Scientist: The target is a helix-turn-helix protein from Clostridium, possibly just one domain of it, and the binder is a 92-residue minibinder.

Target sequence: MLQSQIRKLRMEAGLQPEEAMEKLKISYSFLNKIELGDRRPGRDLIKRMSKVYGCSVDIIYNAIDEGVCQKC

Starting binder: SIEKAIEKRAKRLAKMIMNTDEEELEKQFGDEGLKTKKLIREFVKNGGKSEEKKRELYKALARIYLKYFFNPEEDSEEDKRISRIMKKILNQ

Predicted starting complex, target first:
Amino acid sequence: MLQSQIRKLRMEAGLQPEEAMEKLKISYSFLNKIELGDRRPGRDLIKRMSKVYGCSVDIIYNAIDEGVCQKC
Amino acid sequence: SIEKAIEKRAKRLAKMIMNTDEEELEKQFGDEGLKTKKLIREFVKNGGKSEEKKRELYKALARIYLKYFFNPEEDSEEDKRISRIMKKILNQ
């Protein structure tokens, strides 16, 4: 269930997909690919996600790398 | 292989759909998302053994992928190949 961890961060920030795409300045399809785990956001997008979602860059990096808990 | 890449994406999309409440699912993938969630439930109830239901599920997942994930202006060549196979799945 962990491949949607970045998706969970968006929802916890109270953002609908259309709002997130507009604030992050990405396409709807790109957002969906990121949330599915098919695309890895670059450094600049990670910084924007941190700002827009209201969480640290470390939390964003962990959510992107974590499809499944690696340490479990 | 391209078949494994298709299966990997289909499995991840199905998991995302199943783990999303219906209100959020409708906002992200519309009515097609809700219908696909029902198909996944039916497929799982049959123990994942019905080839007919598996085909219906793959068609539904392909539909969502092409509508909400496919973007030829942004997609890599691998992504474009996957989308072409998704279109073939819809036409079968």

What is the site like?

Colleague: It spans target helices and loops, mixing charged and polar residues such as Arg7, Asn32, Lys33 and Glu35 with the more hydrophobic Tyr28 and Leu36. Every structure and every verdict on binding here comes from computation, with nothing measured.

Scientist: Each mutant is compared with the incumbent, the best binder so far. What do K27R and D75K do?

Colleague: The mutant ranks far lower, with no reliable pose. Binder Lys27, in helix 2, lies against target Gln16, and loop residue Asp75 forms a salt bridge with target Lys33. Reversing the charge at 75 could turn attraction into repulsion.

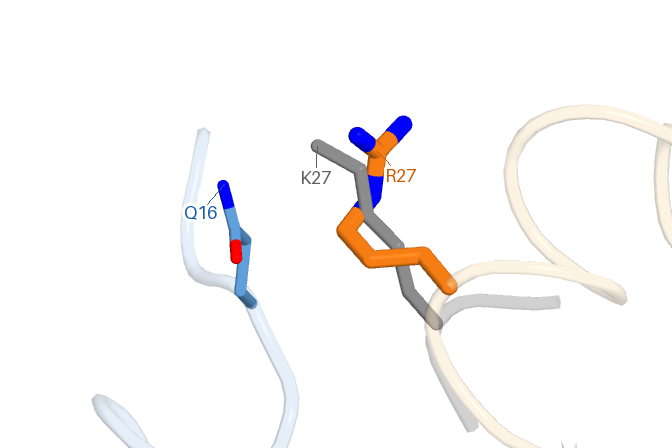
K27R laid onto the earlier pose near target Gln16, with old side chains gray, new ones orange and target residues blue. In every panel, a dashed line is a polar contact in that particular model; only those that persist from model to model count as bonds in the text.

Scientist: What about K15F, M18F, E26R and E52K?

Colleague: This one ranks higher and becomes the incumbent. In binder helix 1, Lys15 only grazes target Gln3, whereas Phe15 rests on target Met1 and Leu2. The other three positions make no lasting contact before or after. Hydrophobic packing is a plausible cause, though no mutation is isolated.

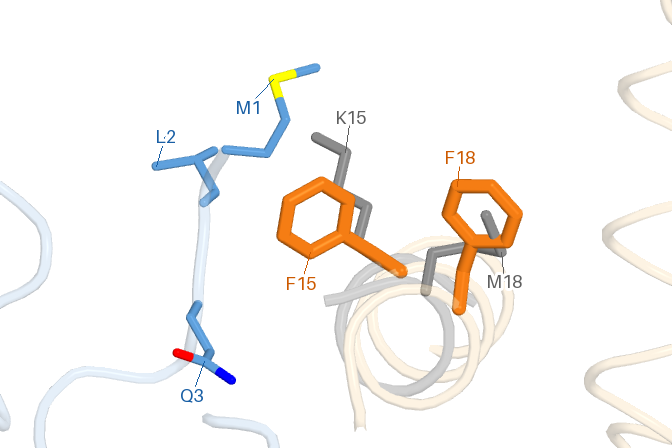
K15F and M18F with target Met1, Leu2 and Gln3.

Scientist: And Q28T with Y68L?

Colleague: They are predicted to be very harmful, leaving the placement uncertain. Binder Gln28, in helix 2, hydrogen-bonds to target Arg7, Asn32 and Glu35, and threonine is probably too short to span them. Binder Tyr68, in helix 4, also gives up the ring that lies against target Tyr28.

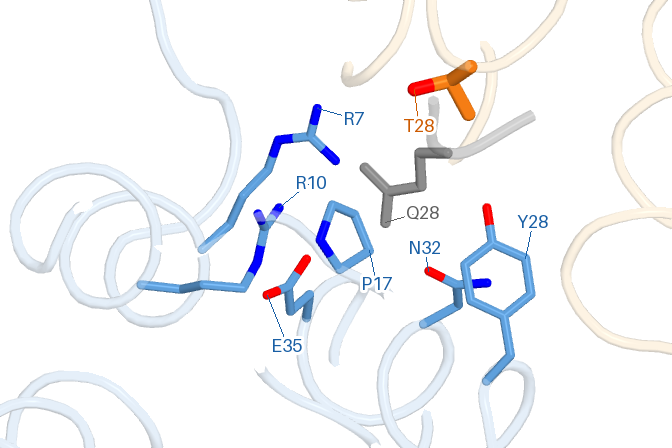
Q28T among target Arg7, Asn32 and Glu35.

Scientist: How do F15V and Q28V fare?

Colleague: They rank much lower. Binder Val15 loses the packing on target Met1 and Leu2. Val28 has no polar side chain and keeps only a backbone hydrogen bond with target Tyr28, while binder Lys27 loses its own bond to that residue.

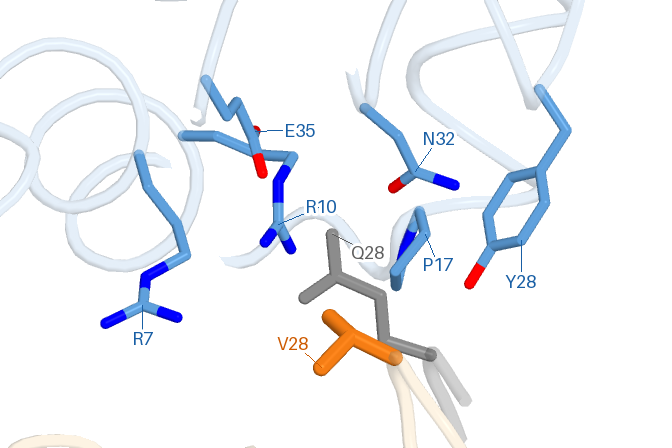
Q28V near target Arg7, Tyr28, Asn32 and Glu35.

Scientist: Suppose Y68L comes with F69T.

Colleague: That pair is predicted to be strongly harmful. Binder Leu68 still touches target Tyr28. Next door, Phe69 covers target Asn32, Lys33 and Leu36, but Thr69 reaches only Lys33. New polar contacts elsewhere apparently cannot make up for removing two rings.

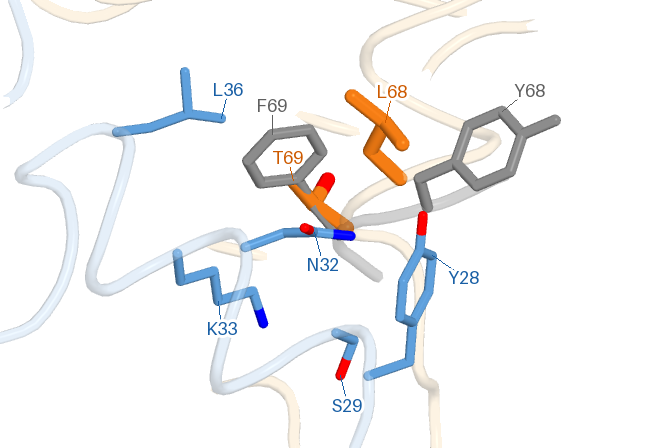
F69T and Y68L facing target Tyr28, Asn32, Lys33 and Leu36.

Scientist: What happens with T20D and F69N?

Colleague: The mutant ranks far below the incumbent. In a binder loop, Asp20 replaces threonine's hydrogen bond and packing with a salt bridge to the same target Arg7. Asn69 hydrogen-bonds to target Asn32 but loses the ring's packing, which may matter more than either new bond.

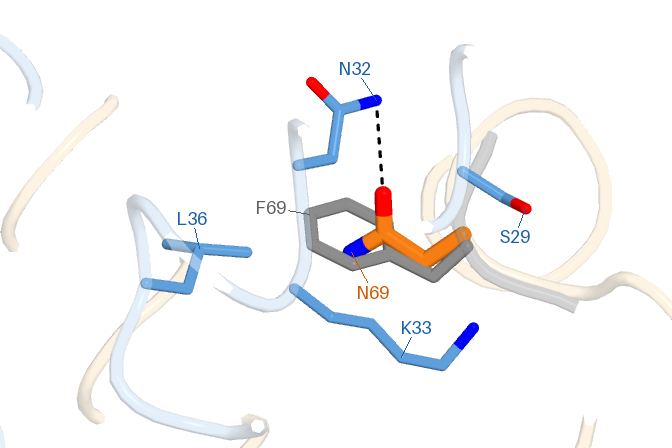
F69N beside target Asn32, Lys33 and Leu36.

Scientist: How about M16L and N71Q?

Colleague: Together they rank lower. Binder Met16, in helix 1, touches target Arg7, Glu35 and Leu36, while the shorter, branched leucine keeps only Arg7. Lengthening binder loop residue Asn71 to glutamine forfeits its hydrogen bond to target Ser29.

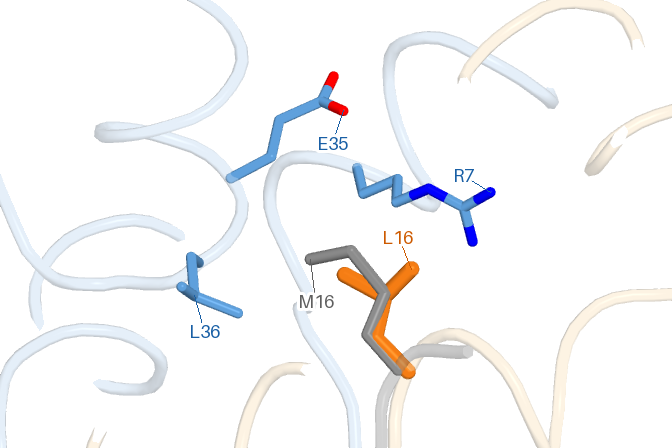
M16L with target Arg7, Glu35 and Leu36.

Scientist: And T20V with Q28E?

Colleague: The predicted harm is large. Binder Val20 lacks the hydroxyl that bonds to target Arg7. Glu28 forms salt bridges with target Arg7 and Arg10, but puts a negative charge beside target Glu35. Glutamine's amide both donates and accepts hydrogen bonds, which likely suits these mixed charges better than a carboxylate that only accepts.

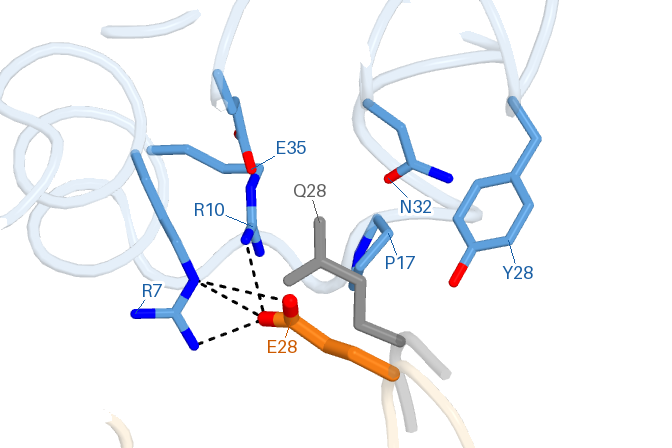
Q28E among target Arg7, Arg10 and Glu35.

Scientist: What do L13W, K27T, Y68N and D75Q give?

Colleague: A much lower ranking, and no trustworthy pose. These binder positions normally meet target Leu36, Gln16, Tyr28 and Lys33, respectively. Position 13 in helix 1 gains bulk, 68 loses its ring, and 27 and 75 lose their charges, so the cause cannot be narrowed down.

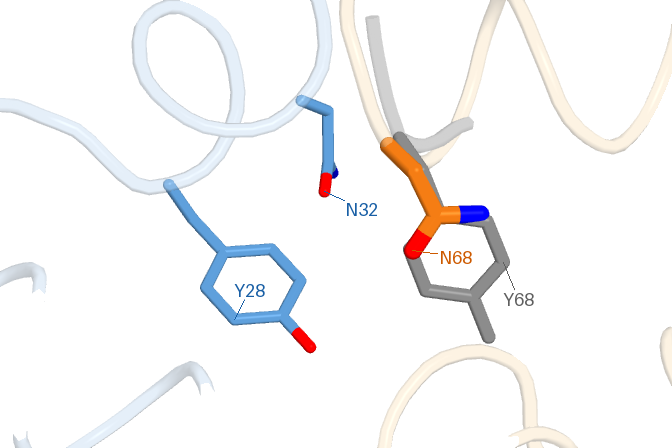
Y68N laid onto the earlier pose beside target Tyr28 and Asn32.

Scientist: What if M16L is paired with Q28M?

Colleague: That ranks far lower. Binder Leu16 touches target Arg7 and Leu36 but not Glu35. Met28 has roughly glutamine's length yet keeps only the backbone bond to target Tyr28, suggesting that reach without the amide is insufficient.

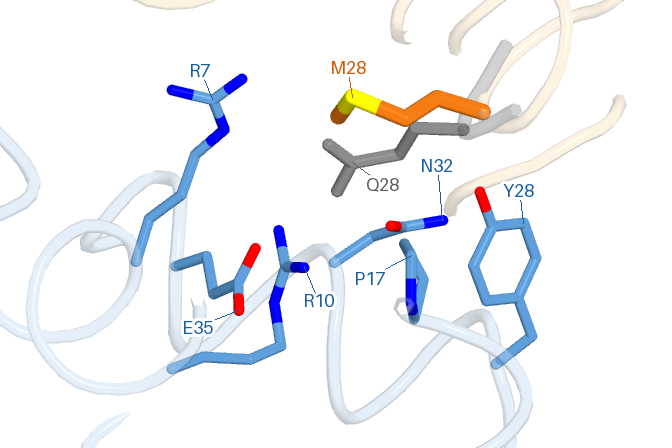
Q28M near target Arg7, Tyr28, Asn32 and Glu35.

Scientist: Take E24K, Q28W, Y65F and D79Y.

Colleague: The set is predicted to be very harmful, and its position on the target is unresolved. Binder Glu24 in helix 2 and Tyr65 in helix 4 make only glancing contacts in the incumbent. Likelier causes are crowding by tryptophan at 28 and removal of the salt bridge from binder Asp79, in helix 5, to target Arg39.

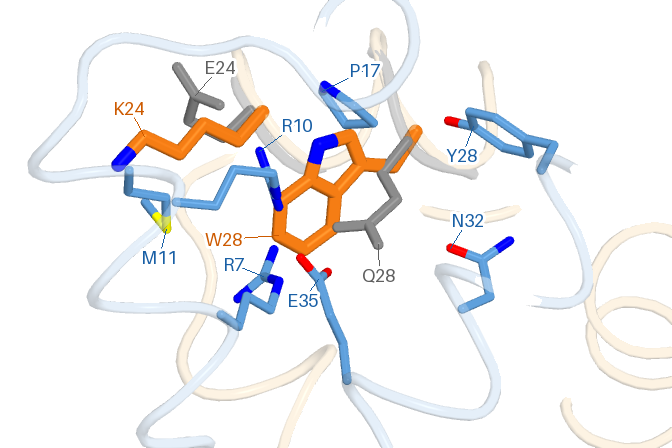
Q28W and E24K laid onto the earlier pose near target Arg7, Arg10, Met11 and Glu35.

Scientist: And F15S with Q28L?

Colleague: They rank far beneath the incumbent. Binder Ser15 merely brushes target Leu2. Leu28 retains the packing on target Pro17 and the backbone bond, but cannot supply glutamine's side-chain hydrogen bonds.

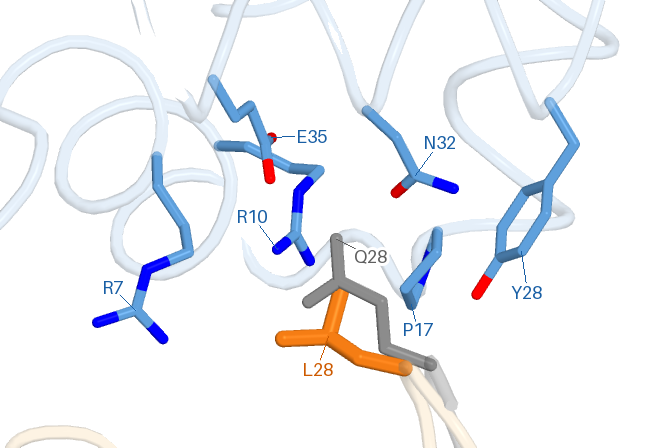
Q28L with target Arg7, Pro17, Asn32 and Glu35.

Scientist: What about Q28G and F69K?

Colleague: They are predicted to be severely harmful, with no dependable binding geometry. Glycine removes the binder's side chain at 28 and may loosen its helix. Lysine at 69 replaces a ring with a positive charge where it could repel target Lys33.

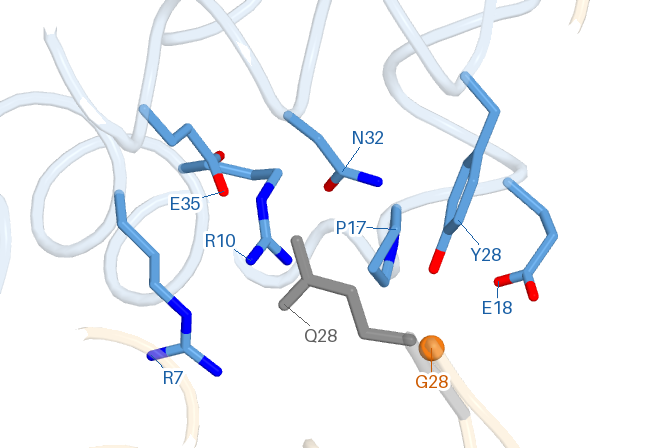
Q28G near target Arg7, Pro17, Asn32 and Glu35.

Scientist: How do K27E and N71F compare?

Colleague: The mutant ranks lower. Binder Glu27 keeps lysine's contacts with target Gln16 and Tyr28, while Phe71 cannot hydrogen-bond to target Ser29. That lost bond may contribute, though the charge reversal could too.

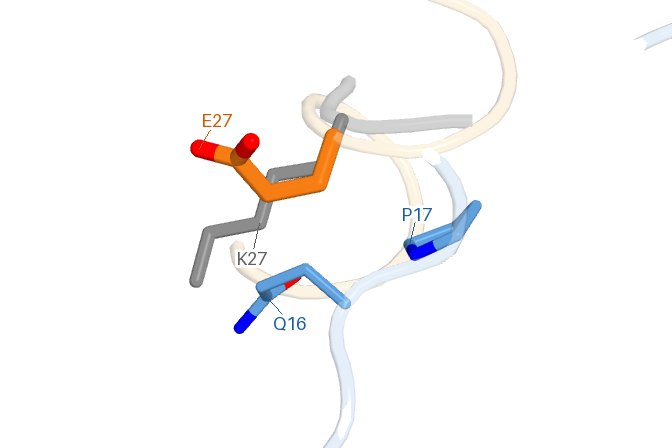
K27E beside target Gln16 and Pro17.

Scientist: And F70Y with D79N?

Colleague: They rank much lower. Binder Phe70, in a loop, skims target Ser29 and Lys33, and tyrosine makes no lasting contact. Asn79 loses aspartate's salt bridge to target Arg39 and most of its contact with Lys33. A negative charge probably suits that basic patch.

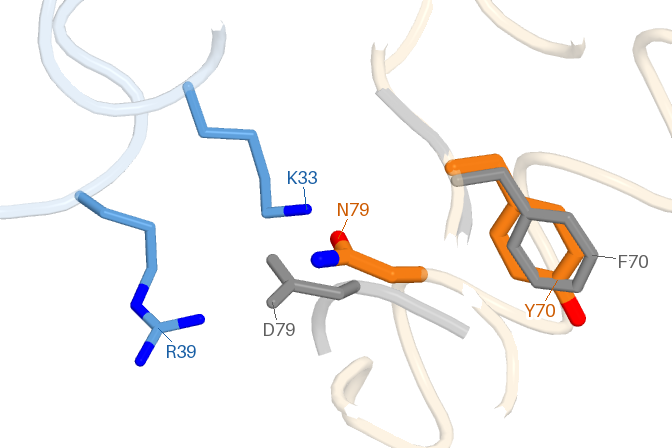
D79N and F70Y with target Lys33 and Arg39.

Scientist: What do E24D and S76T do?

Colleague: They are predicted to be helpful, and both carry forward into a new incumbent. Binder Asp24 settles against target Met11, which glutamate only grazes, and binder Phe15 adds contact with target Gln3. Loop position 76 hardly reaches target Arg39 either way. The shorter acid may fit better.

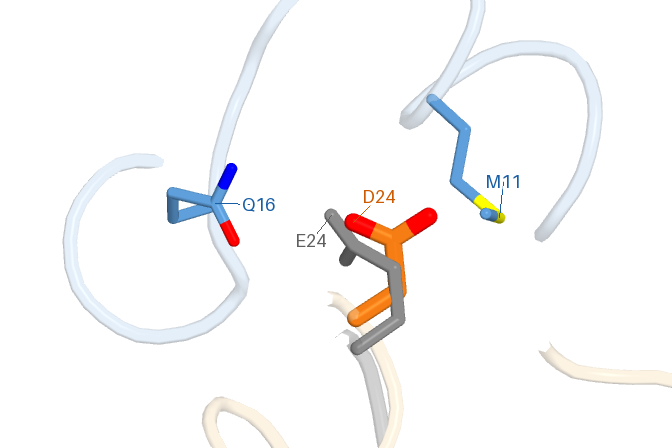
E24D with target Met11 and Gln16.

Scientist: How about L39I and F69Y?

Colleague: This mutant ranks higher and takes over as incumbent. Binder position 39, in helix 3, stays clear of the target, and Tyr69 preserves phenylalanine's contacts. Binder Asp24 gains a hydrogen bond to target Gln16, while Leu13 and Met16 lose some packing. The contacts do not clearly explain the gain.

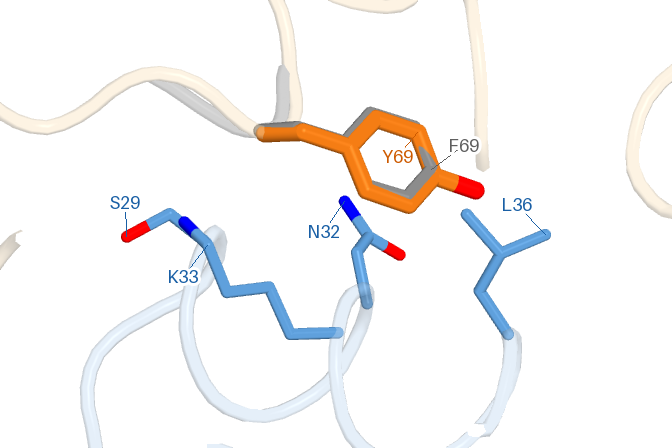
F69Y against target Asn32, Lys33 and Leu36.

Scientist: And F15N with K27Q?

Colleague: They are predicted to be harmful. Binder Gln27 keeps lysine's contacts, but Asn15 gives up the ring's packing on target Leu2 and Gln3, consistent with a preference for hydrophobic bulk there. Binder Asp24 also loses its bond to target Gln16.

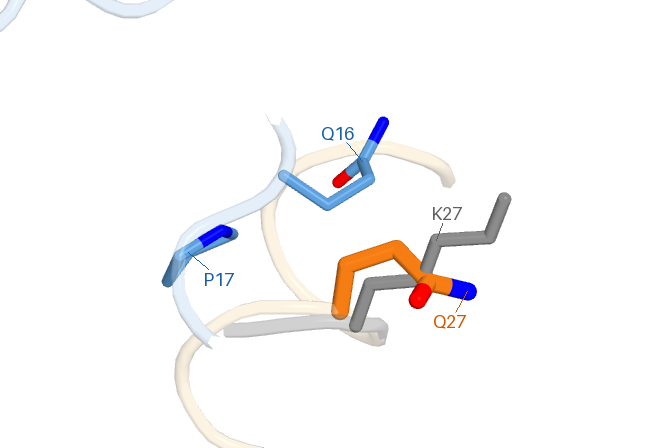
K27Q beside target Gln16 and Pro17.

Scientist: What of R12Q, D24T, K27A and E74N?

Colleague: That mutant ranks far lower and has no convincing pose. In the incumbent, binder Arg12 in helix 1 hydrogen-bonds to the backbone of target Met1, Leu36 and Gly67, a span glutamine probably cannot match. The other mutations alter the binder's partners for target Met11, Gln16 and Ser27, so no single cause emerges.

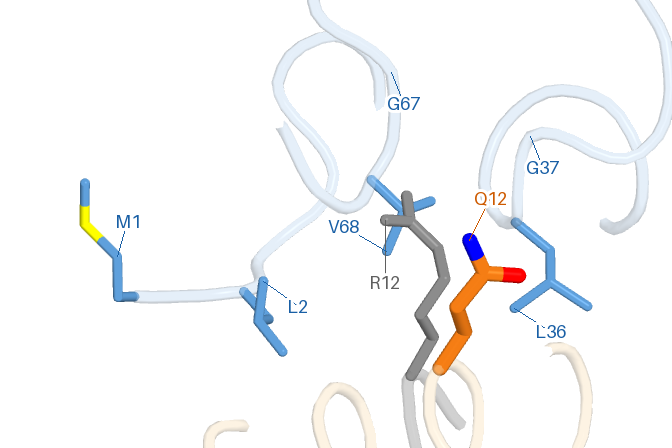
R12Q near target Met1, Leu36 and Gly67.

Scientist: Which design is best overall?

Colleague: The one carrying K15F, M18F, E24D, E26R, L39I, E52K, F69Y and S76T. It ranks far higher than the start, and its interface is predicted with confidence.

Final binder: SIEKAIEKRAKRLAFMIFNTDEEDLRKQFGDEGLKTKKIIREFVKNGGKSEKKKRELYKALARIYLKYYFNPEEDTEEDKRISRIMKKILNQ

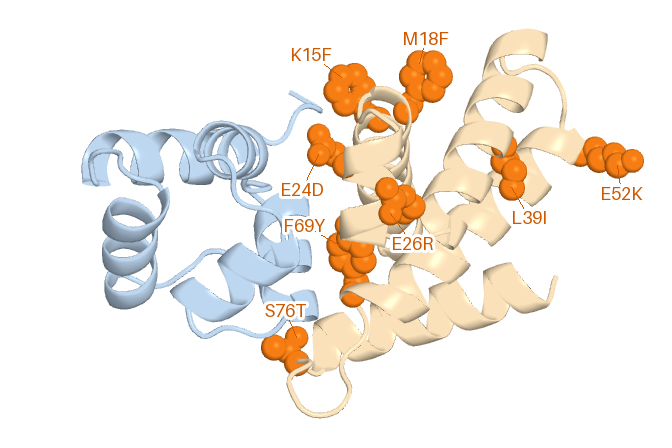
The final complex, with the target pale blue, the binder pale orange and side chains that differ from the start as orange spheres.

Scientist: So what does this target want?

Colleague: The predictions favor glutamine at binder position 28, bridging target Arg7, Arg10, Asn32 and Glu35. Every mutant replacing it ranks far lower, although each carries other mutations too. They also favor aromatic rings on the binder: at 15 against target Leu2 and Gln3, at 68 against Tyr28, and at 69 across Asn32, Lys33 and Leu36.

Around these, the favored binder keeps acids at 75 and 79 for target Lys33 and Arg39, and a short acid at 24 near Met11 and Gln16. It also retains the long side chains of its own Arg12, Met16 and Lys27, and the hydrogen bonds of Thr20, Asn71 and Glu74. The predictions argue against shrinking the rings, removing those acids' charges, or trading the amide at 28 for a hydrophobic or negatively charged group.